# Reshaping a nanobody against a DUF1330 protein

The target was a DUF1330 domain-containing protein from Enterobacteriaceae, and the binder was a 124-residue nanobody, numbered here sequentially along its chain.

Target sequence: MLHDKSAYLVGNFTITNPLLMKEYLAQAGPLVQTFGGKMVLSTDALKPLEGSAQAVFIIIQFPDMEKASSFYQSEEYAPVKQLRIEATTGGFLALTDDQSAHN

Starting nanobody: QVQLVESGGGLVQAGGSLKVSCAASGRTISDRALAWFRQAPGKEREFVSGIDRDGDTEYADSVKGRFTISRDNTKNTVSLQMDSLKPEDTAVYYCAAYDIFRSGSRRIKLITYWGQGTQVTVSS

In silico complex, binder last:
Amino acid sequence: MLHDKSAYLVGNFTITNPLLMKEYLAQAGPLVQTFGGKMVLSTDALKPLEGSAQAVFIIIQFPDMEKASSFYQSEEYAPVKQLRIEATTGGFLALTDDQSAHN
Amino acid sequence: QVQLVESGGGLVQAGGSLKVSCAASGRTISDRALAWFRQAPGKEREFVSGIDRDGDTEYADSVKGRFTISRDNTKNTVSLQMDSLKPEDTAVYYCAAYDIFRSGSRRIKLITYWGQGTQVTVSS
């Protein structure tokens, strides 16, 4: 009850190196859990209706924005991030809360 | 350091087969993830196939079922057997090797080594 809103890490990208992506997931998964995150959506078949987007789309829910930001900015994640950057192209990675949600 | 040299490229008729190989020198590749990429004229380099340190393989959808990656640690080589070749497979094929270092519990460093490529041409 000290935190108002869940936070979400939203990713859209194309995997260009599945080999490195596998290593990234092995390293990133435990770190996400350490910061209280969990995967709530994952697909490799996103279909854009308007605009452009990549085929992989993910949403990771964190307890609040502070936890989500701390994960992304952590010293532990910095070298793991490089695996994802080398393994992927295009799209975006973003943090947001749910401004429509009220608990 | 690792030096990678590809060989085995050439001209082949559509529907044919070809094997490209990548020899490493300076250091063994037995503890590395290895991959093949290709680049056709006017296109970006694209992933074709890879094999990780545990021997698990990955394939691009466009080559799945036609190409087979293998590693021979005794000869310090990685190979790509290419069957049912199509003109769309025409490209320079590049070998890549990855050093992924763990220093203590928190540090990962990625170093990527590339070969100079071997030409594969598939005529219709």
């Amino acid at each position: 009850m000290l935190h108002d809103k869940s936070a979400y890490l939203v990713g859209n990208f194309t995997i260009t190196n599945p080999l490195l992506m596998k290593e990234y997931l092995a390293q990133a998964g435990p770190l996400v859990q350490t910061f209280g995150g969990k995967m709530v959506l994952s697909t490799d078949a996103l279909k854009p209706l308007e605009g452009s987007a990549q085929a992989v789309f993910i949403i990771i829910q964190f307890p609040d924005m502070e936890k989500a930001s701390s994960f992304y900015q952590s010293e532990e994640y910095a070298p793991v991030k490089q695996l994802r950057i080398e393994a992927t192209t295009g799209g975006f990675l973003a943090l947001t809360d749910d401004q429509s949600a009220h608990n | 350091q690792v030096q990678l040299v590809e060989s085995g490229g050439g001209l082949v008729q559509a529907g044919g087969s070809l094997k490209v190989s990548c020899a490493a020198s300076g250091r063994t590749i037995s503890d590395r993830a290895l991959a093949w990429f290709r680049q056709a004229p006017g296109k970006e380099r694209e992933f074709v196939s890879g094999i990780d340190r545990d021997g698990d393989t990955e394939y691009a959808d466009s080559v799945k079922g036609r190409f087979t990656i293998s590693r021979d640690n005794t000869k310090n080589t990685v190979s790509l057997q290419m069957d049912s070749l199509k003109p769309e497979d025409t490209a320079v094929y590049y070998c890549a090797a990855y050093d992924i270092f763990r220093s203590g519990s928190r540090r990962i460093k990625l170093i990527t080594y590339w070969g100079q490529g071997t030409q594969v041409t598939v005529s219709s």

The nanobody sat on a mostly helical surface. Its A33, F47, E58 and Y98 gathered around target residues N17 to L20. In CDR2, D52 and D56 formed salt bridges with the target's K22, while R53 paired with E23. CDR3 also reached E23 and extended to Q27, L83 and E86.

All structures and outcomes were computed, not measured, with each effect judged by comparing predicted interfaces. Every design was built on and compared with the best so far, called the reference. Substitutions always refer to the nanobody.

## Design 1: R53→Y

R53, in CDR2, formed a salt bridge with the target's E23. With tyrosine there, the nanobody was predicted to bind far worse, and no reliable pose emerged. Losing the positive charge opposite E23 was the likely cause.

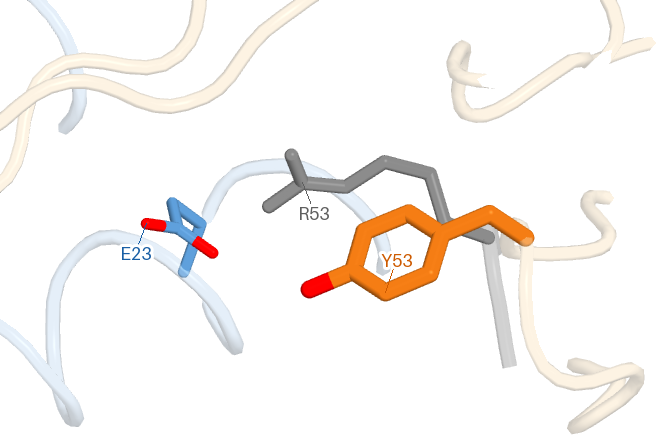
R53→Y near E23, with the variant overlaid on the earlier pose (old side chain gray, new orange, target residues blue). Here and below, any dashes link polar atoms that lie close in one sampled model; the discussion ignores those that don't recur across predictions.

## Design 2: G50→Q/Y98→K

G50 in CDR2 grazed the target's L19, while Y98 in CDR3 hydrogen-bonded to N17 and lay against L19 and L20. Predicted binding fell sharply, leaving no trustworthy pose. Glutamine may have crowded the site, or lysine may have put a charge against the leucines.

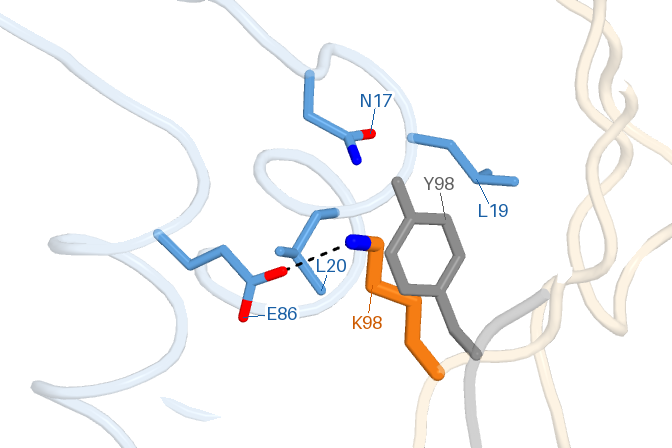
Y98→K with target residues N17, L19, L20 and E86.

## Design 3: E58→Y/R102→K

E58 in CDR2 rested on the target's P18, and R102 in CDR3 paired with E23. This design was predicted to bind better and became the reference.

Y58 stayed on P18, while K102 gave up the salt bridge and only brushed Q27. The nanobody's D54 gained a salt bridge to K22, and I108 reached P79. An aromatic ring plausibly suited proline better than a carboxylate did, though either substitution could have contributed.

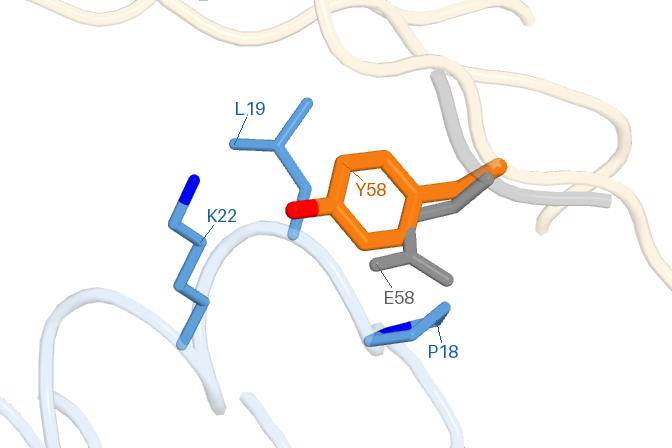
E58→Y with target residues P18, L19 and K22.

## Design 4: R106→S

R106, in CDR3, leaned on the target's E76. Serine left predicted binding about the same, so the reference stayed. S106 made no lasting contact, suggesting that the arginine had added little.

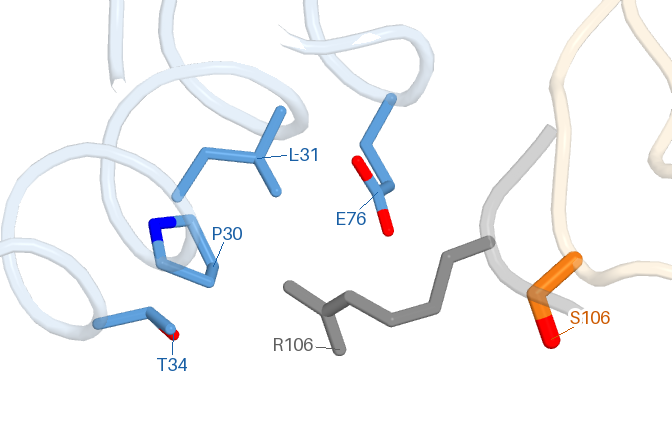
R106→S with target residues P30, L31, T34 and E76.

## Design 5: G50→S/I108→V

G50 lay just within reach of the target's L19, and I108 in CDR3 touched Q27, P79, V80 and L83. The pair was predicted to bind much worse and could not be placed with confidence. Both substitutions at position 50 ended this way, hinting that it had no room for a side chain, but neither was tested alone.

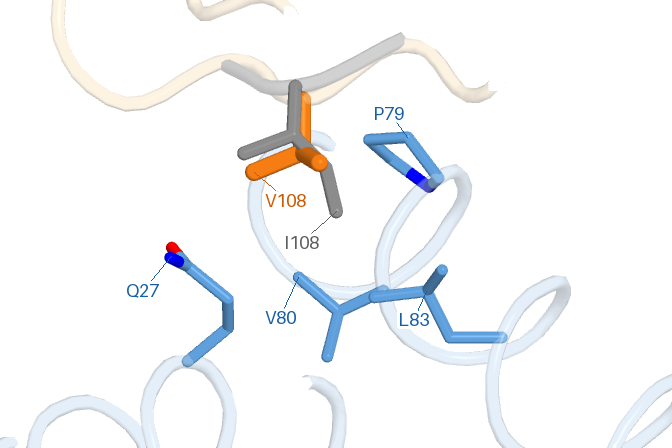
I108→V with target residues Q27, P79, V80 and L83.

## Design 6: Y98→W/R107→K

Y98 contacted the target's N17, L19 and L20, and R107 in CDR3 formed a salt bridge with E75. Predicted binding hardly moved, and the reference was kept.

W98 covered the same residues without the hydrogen bond, while K107 merely skimmed P79. The framework's F37 picked up N17, F47 shifted from N17 to L19, and A33 lost L19. Aromatic packing may have made up for the missing polar contacts.

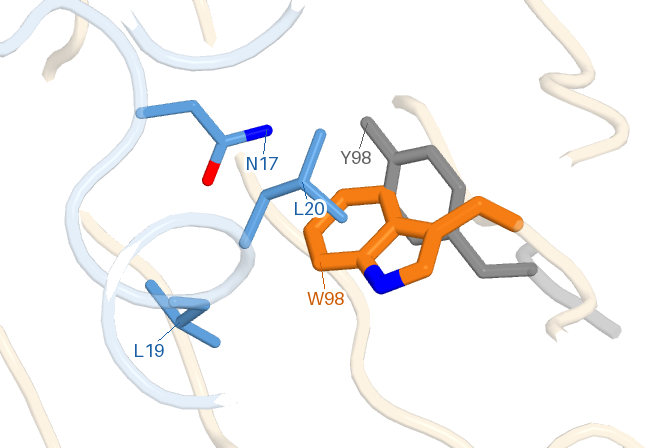
Y98→W with target residues N17, L19 and L20.

## Design 7: D52→W/L110→F

D52 paired with the target's K22, and L110 in CDR3 sat against L20 and L83. Together, the substitutions were predicted to weaken binding greatly.

W52 spread over L19, K22 and E23, F110 added Q82 and E86, and Y58 hydrogen-bonded to K22. The wider contact apparently could not replace the lost salt bridge, although F110 may also have fitted poorly.

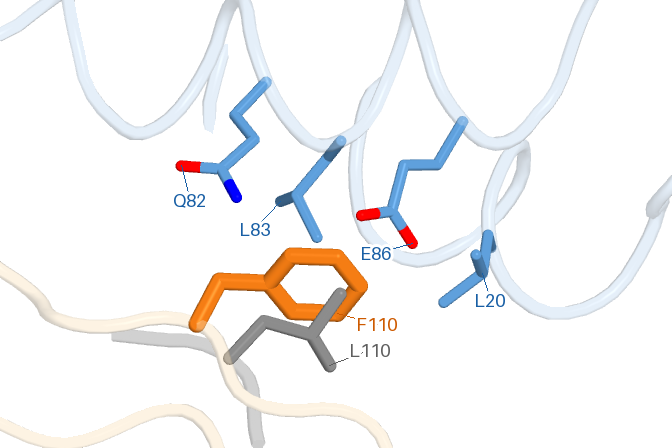
L110→F with target residues L20, Q82, L83 and E86.

## Design 8: D52→V

Here D52, a salt-bridge partner of the target's K22, changed alone. The result was a steep drop in predicted binding. V52 touched only L19, while F47 lost N17 and I108 lost V80. This pointed to the aspartate's charge being important, even with other acids nearby.

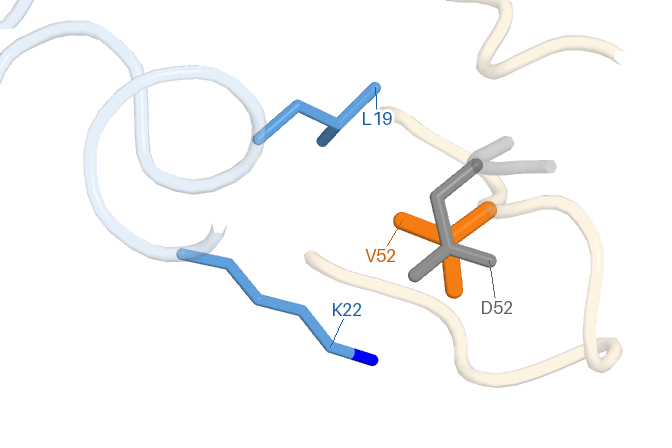
D52→V with target residues L19 and K22.

## Design 9: D52→G/Y58→S

D52 held the target's K22, and Y58 covered P18. With both shortened, the nanobody was predicted to bind far worse. G52 scarcely reached L19, S58 only grazed P18 and L19, and I108 lost L83. Removing the aspartate may have been enough, with the missing ring a possible further cost.

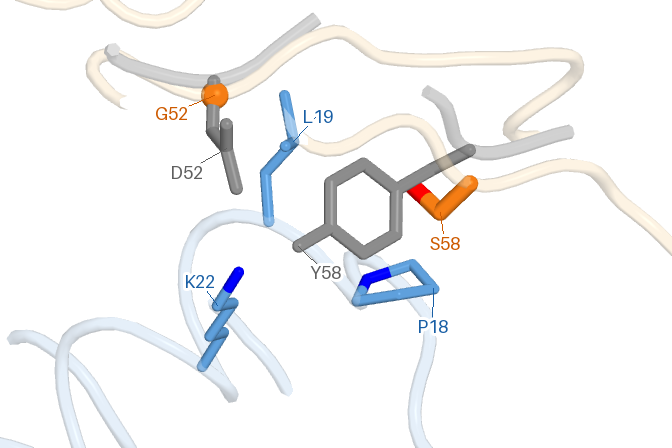
Y58→S and D52→G with target residues P18, L19 and K22.

## Design 10: Y98→M/I108→Y

Y98 bridged the target's N17, L19 and L20, while I108 spanned Q27, P79, V80 and L83. This combination was predicted to bind worse.

M98 kept the leucines but lost N17, as did F47. Y108 hydrogen-bonded to Q27 but left the other residues. Reduced coverage at either site could explain the decline.

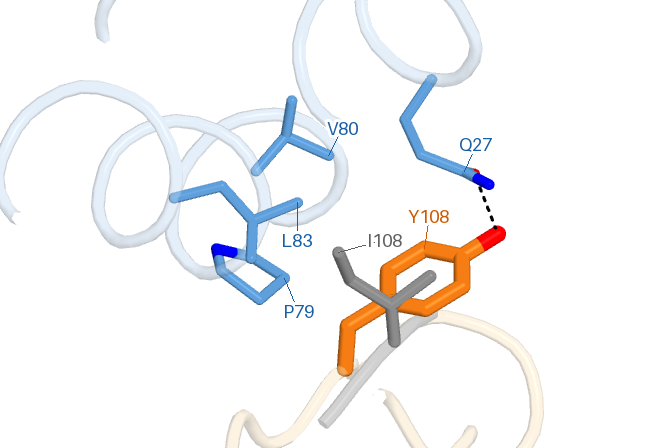
I108→Y with target residues Q27, P79, V80 and L83.

## Design 11: Y58→F

Y58 lay on the target's P18, and this substitution removed only its hydroxyl. Predicted binding improved, making this the new reference.

F58 contacted L19 and K22 as well as P18, and both F47 and D52 gained L19. The less polar ring probably settled more comfortably against the proline, the leucine and the lysine's hydrocarbon stem.

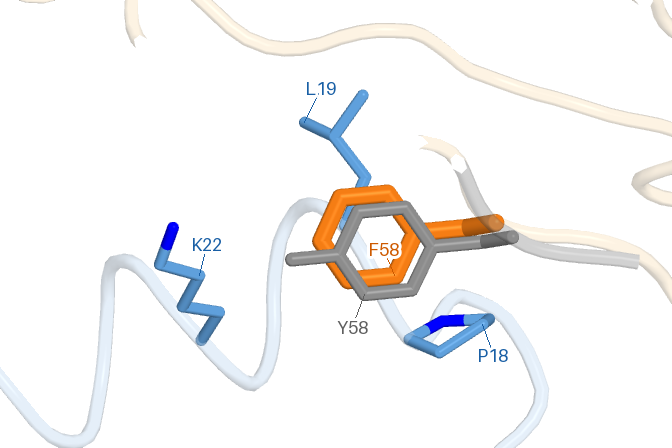
Y58→F with target residues P18, L19 and K22.

## Design 12: L34→V/F58→N

L34 in CDR1 had only glancing contact with the target's L19, whereas F58 covered P18, L19 and K22. The design was predicted to bind worse.

V34 remained marginal, and N58 kept only P18. D52 and Y98 lost L19, and F47 lost N17. The small, polar asparagine seemed the likelier culprit, though valine could have disturbed the nanobody's core.

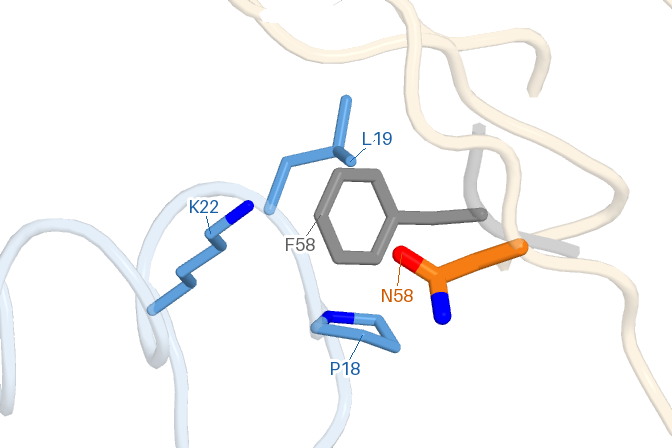
F58→N with target residues P18, L19 and K22.

## Design 13: A33→D/Y98→F

A33 in CDR1 touched the target's L19, as did Y98, which also engaged N17 and L20. Binding was predicted to be much worse.

Both new residues contacted only L19, while F47 and D52 lost it and F47 also left N17. A carboxylate against leucine was probably costly. The missing hydrogen bond was a less convincing explanation, since design 6 had tolerated its loss.

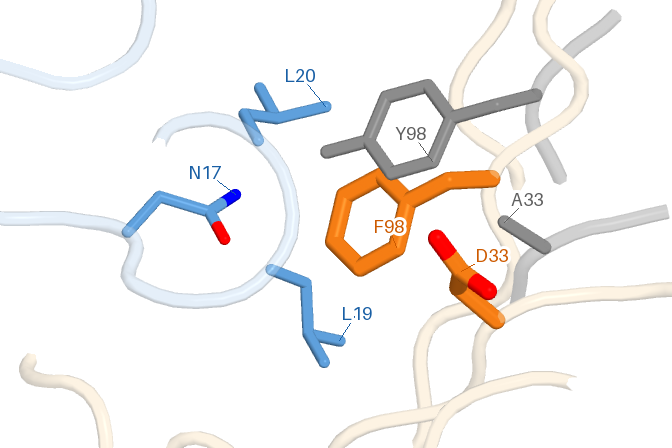
Y98→F and A33→D with target residues N17, L19 and L20.

## Design 14: D56→P/F58→L

D56 formed a salt bridge with the target's K22, next to F58 on P18, L19 and K22. This design was predicted to bind far worse and had no dependable pose. Proline removed a charge and may have distorted CDR2, while leucine removed the ring; their effects could not be separated.

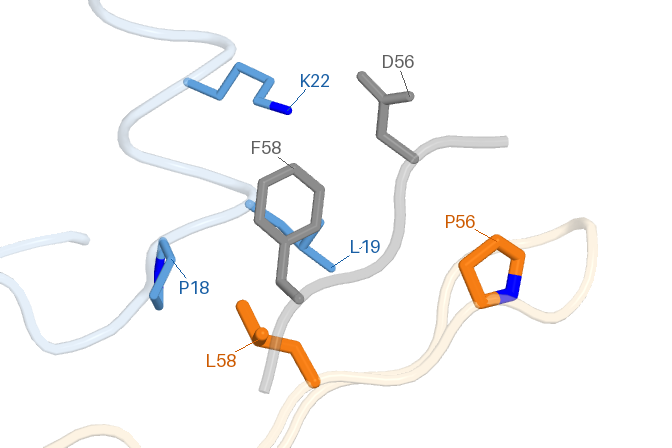
F58→L and D56→P with target residues P18, L19 and K22.

## Design 15: F58→W/I100→N

F58 sat on the target's P18, L19 and K22, and I100 in CDR3 rested against E23. A large loss in predicted binding followed.

The pose shifted: W58 landed on the target's F35, G36 and K67, and N100 hydrogen-bonded to the backbone of E75. D54 lost K22, and F47 and D52 lost L19. Tryptophan may have been too bulky for the original site, or I100's packing may have helped hold the pose.

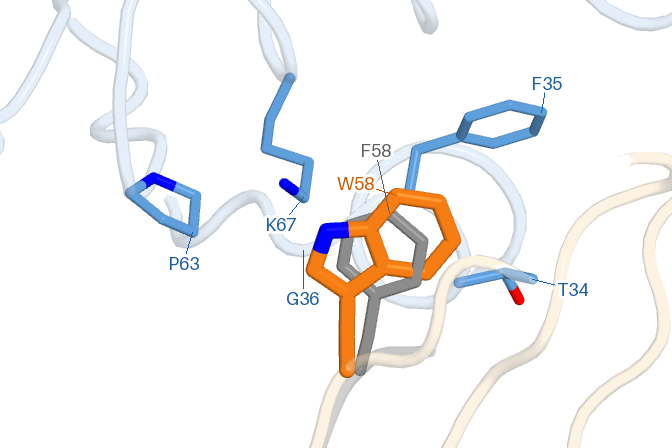
F58→W with target residues T34, F35, G36, P63 and K67, with the reference nanobody overlaid on this design's pose.

## Design 16: K102→R/I108→P

K102 brushed the target's Q27, and I108 contacted Q27, P79, V80 and L83. The pair was predicted to bind better and became the reference.

R102 also just brushed Q27, without recovering its original salt bridge. P108 kept only P79, and R106 lost E76. However, the nanobody's F101 gained packing against Q27 and P79, plus a backbone hydrogen bond to Q27. Proline may have reshaped CDR3 to let F101 in, although arginine's contribution was not isolated.

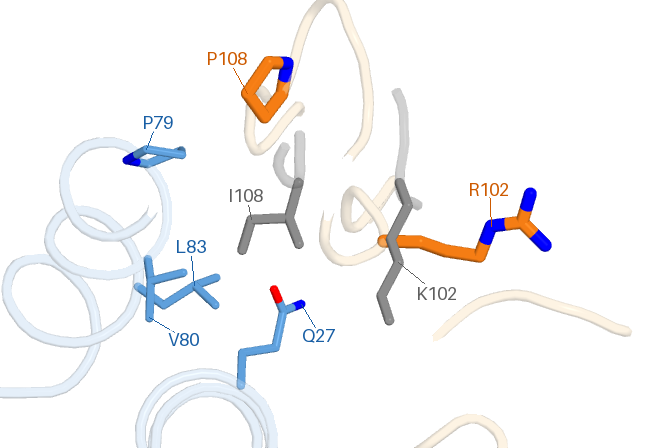
I108→P and K102→R with target residues Q27, P79, V80 and L83.

## What this target wants

Design 16 was the best overall, with a confidently modelled interface and far better predicted binding than the start. Because position 102 returned to arginine, its net changes were just E58→F/I108→P.

Final nanobody: QVQLVESGGGLVQAGGSLKVSCAASGRTISDRALAWFRQAPGKEREFVSGIDRDGDTFYADSVKGRFTISRDNTKNTVSLQMDSLKPEDTAVYYCAAYDIFRSGSRRPKLITYWGQGTQVTVSS

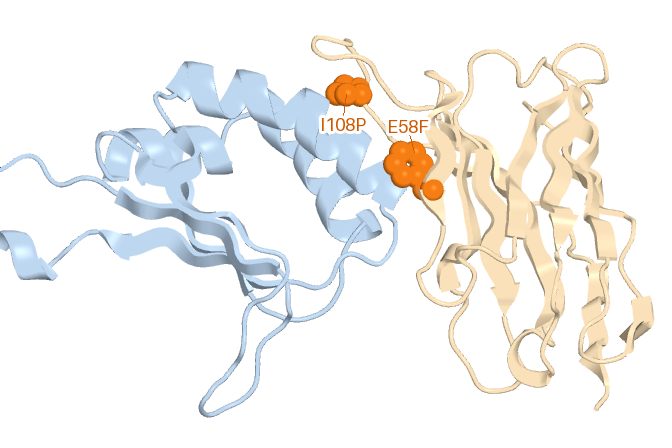
The final complex, with the target pale blue, the nanobody pale orange and side chains that differ from the start as orange spheres.

The predictions favor complementary charges in CDR2: aspartates at 52, 54 and 56 around the target's K22, and arginine at 53 facing E23. Single substitutions support D52 and R53 most directly.

Over the target's P18, L19 and L20, they favor nonpolar packing from A33, F47, phenylalanine at 58 and a large aromatic at 98, where tyrosine also hydrogen-bonds to N17. In CDR3, the favored arrangement puts I100 against E23, F101 across Q27, P79, V80 and L83, proline at 108 on P79, and L110 against L20, L83 and E86. The side chains at 106 and 107 appear less important.

Above all, the predictions argue against trading the CDR2 salt bridges for hydrophobic contact. More tentatively, since the evidence comes from paired substitutions, they discourage a side chain at 50, charges beside the target's L19 and L20, and small polar residues or tryptophan at 58.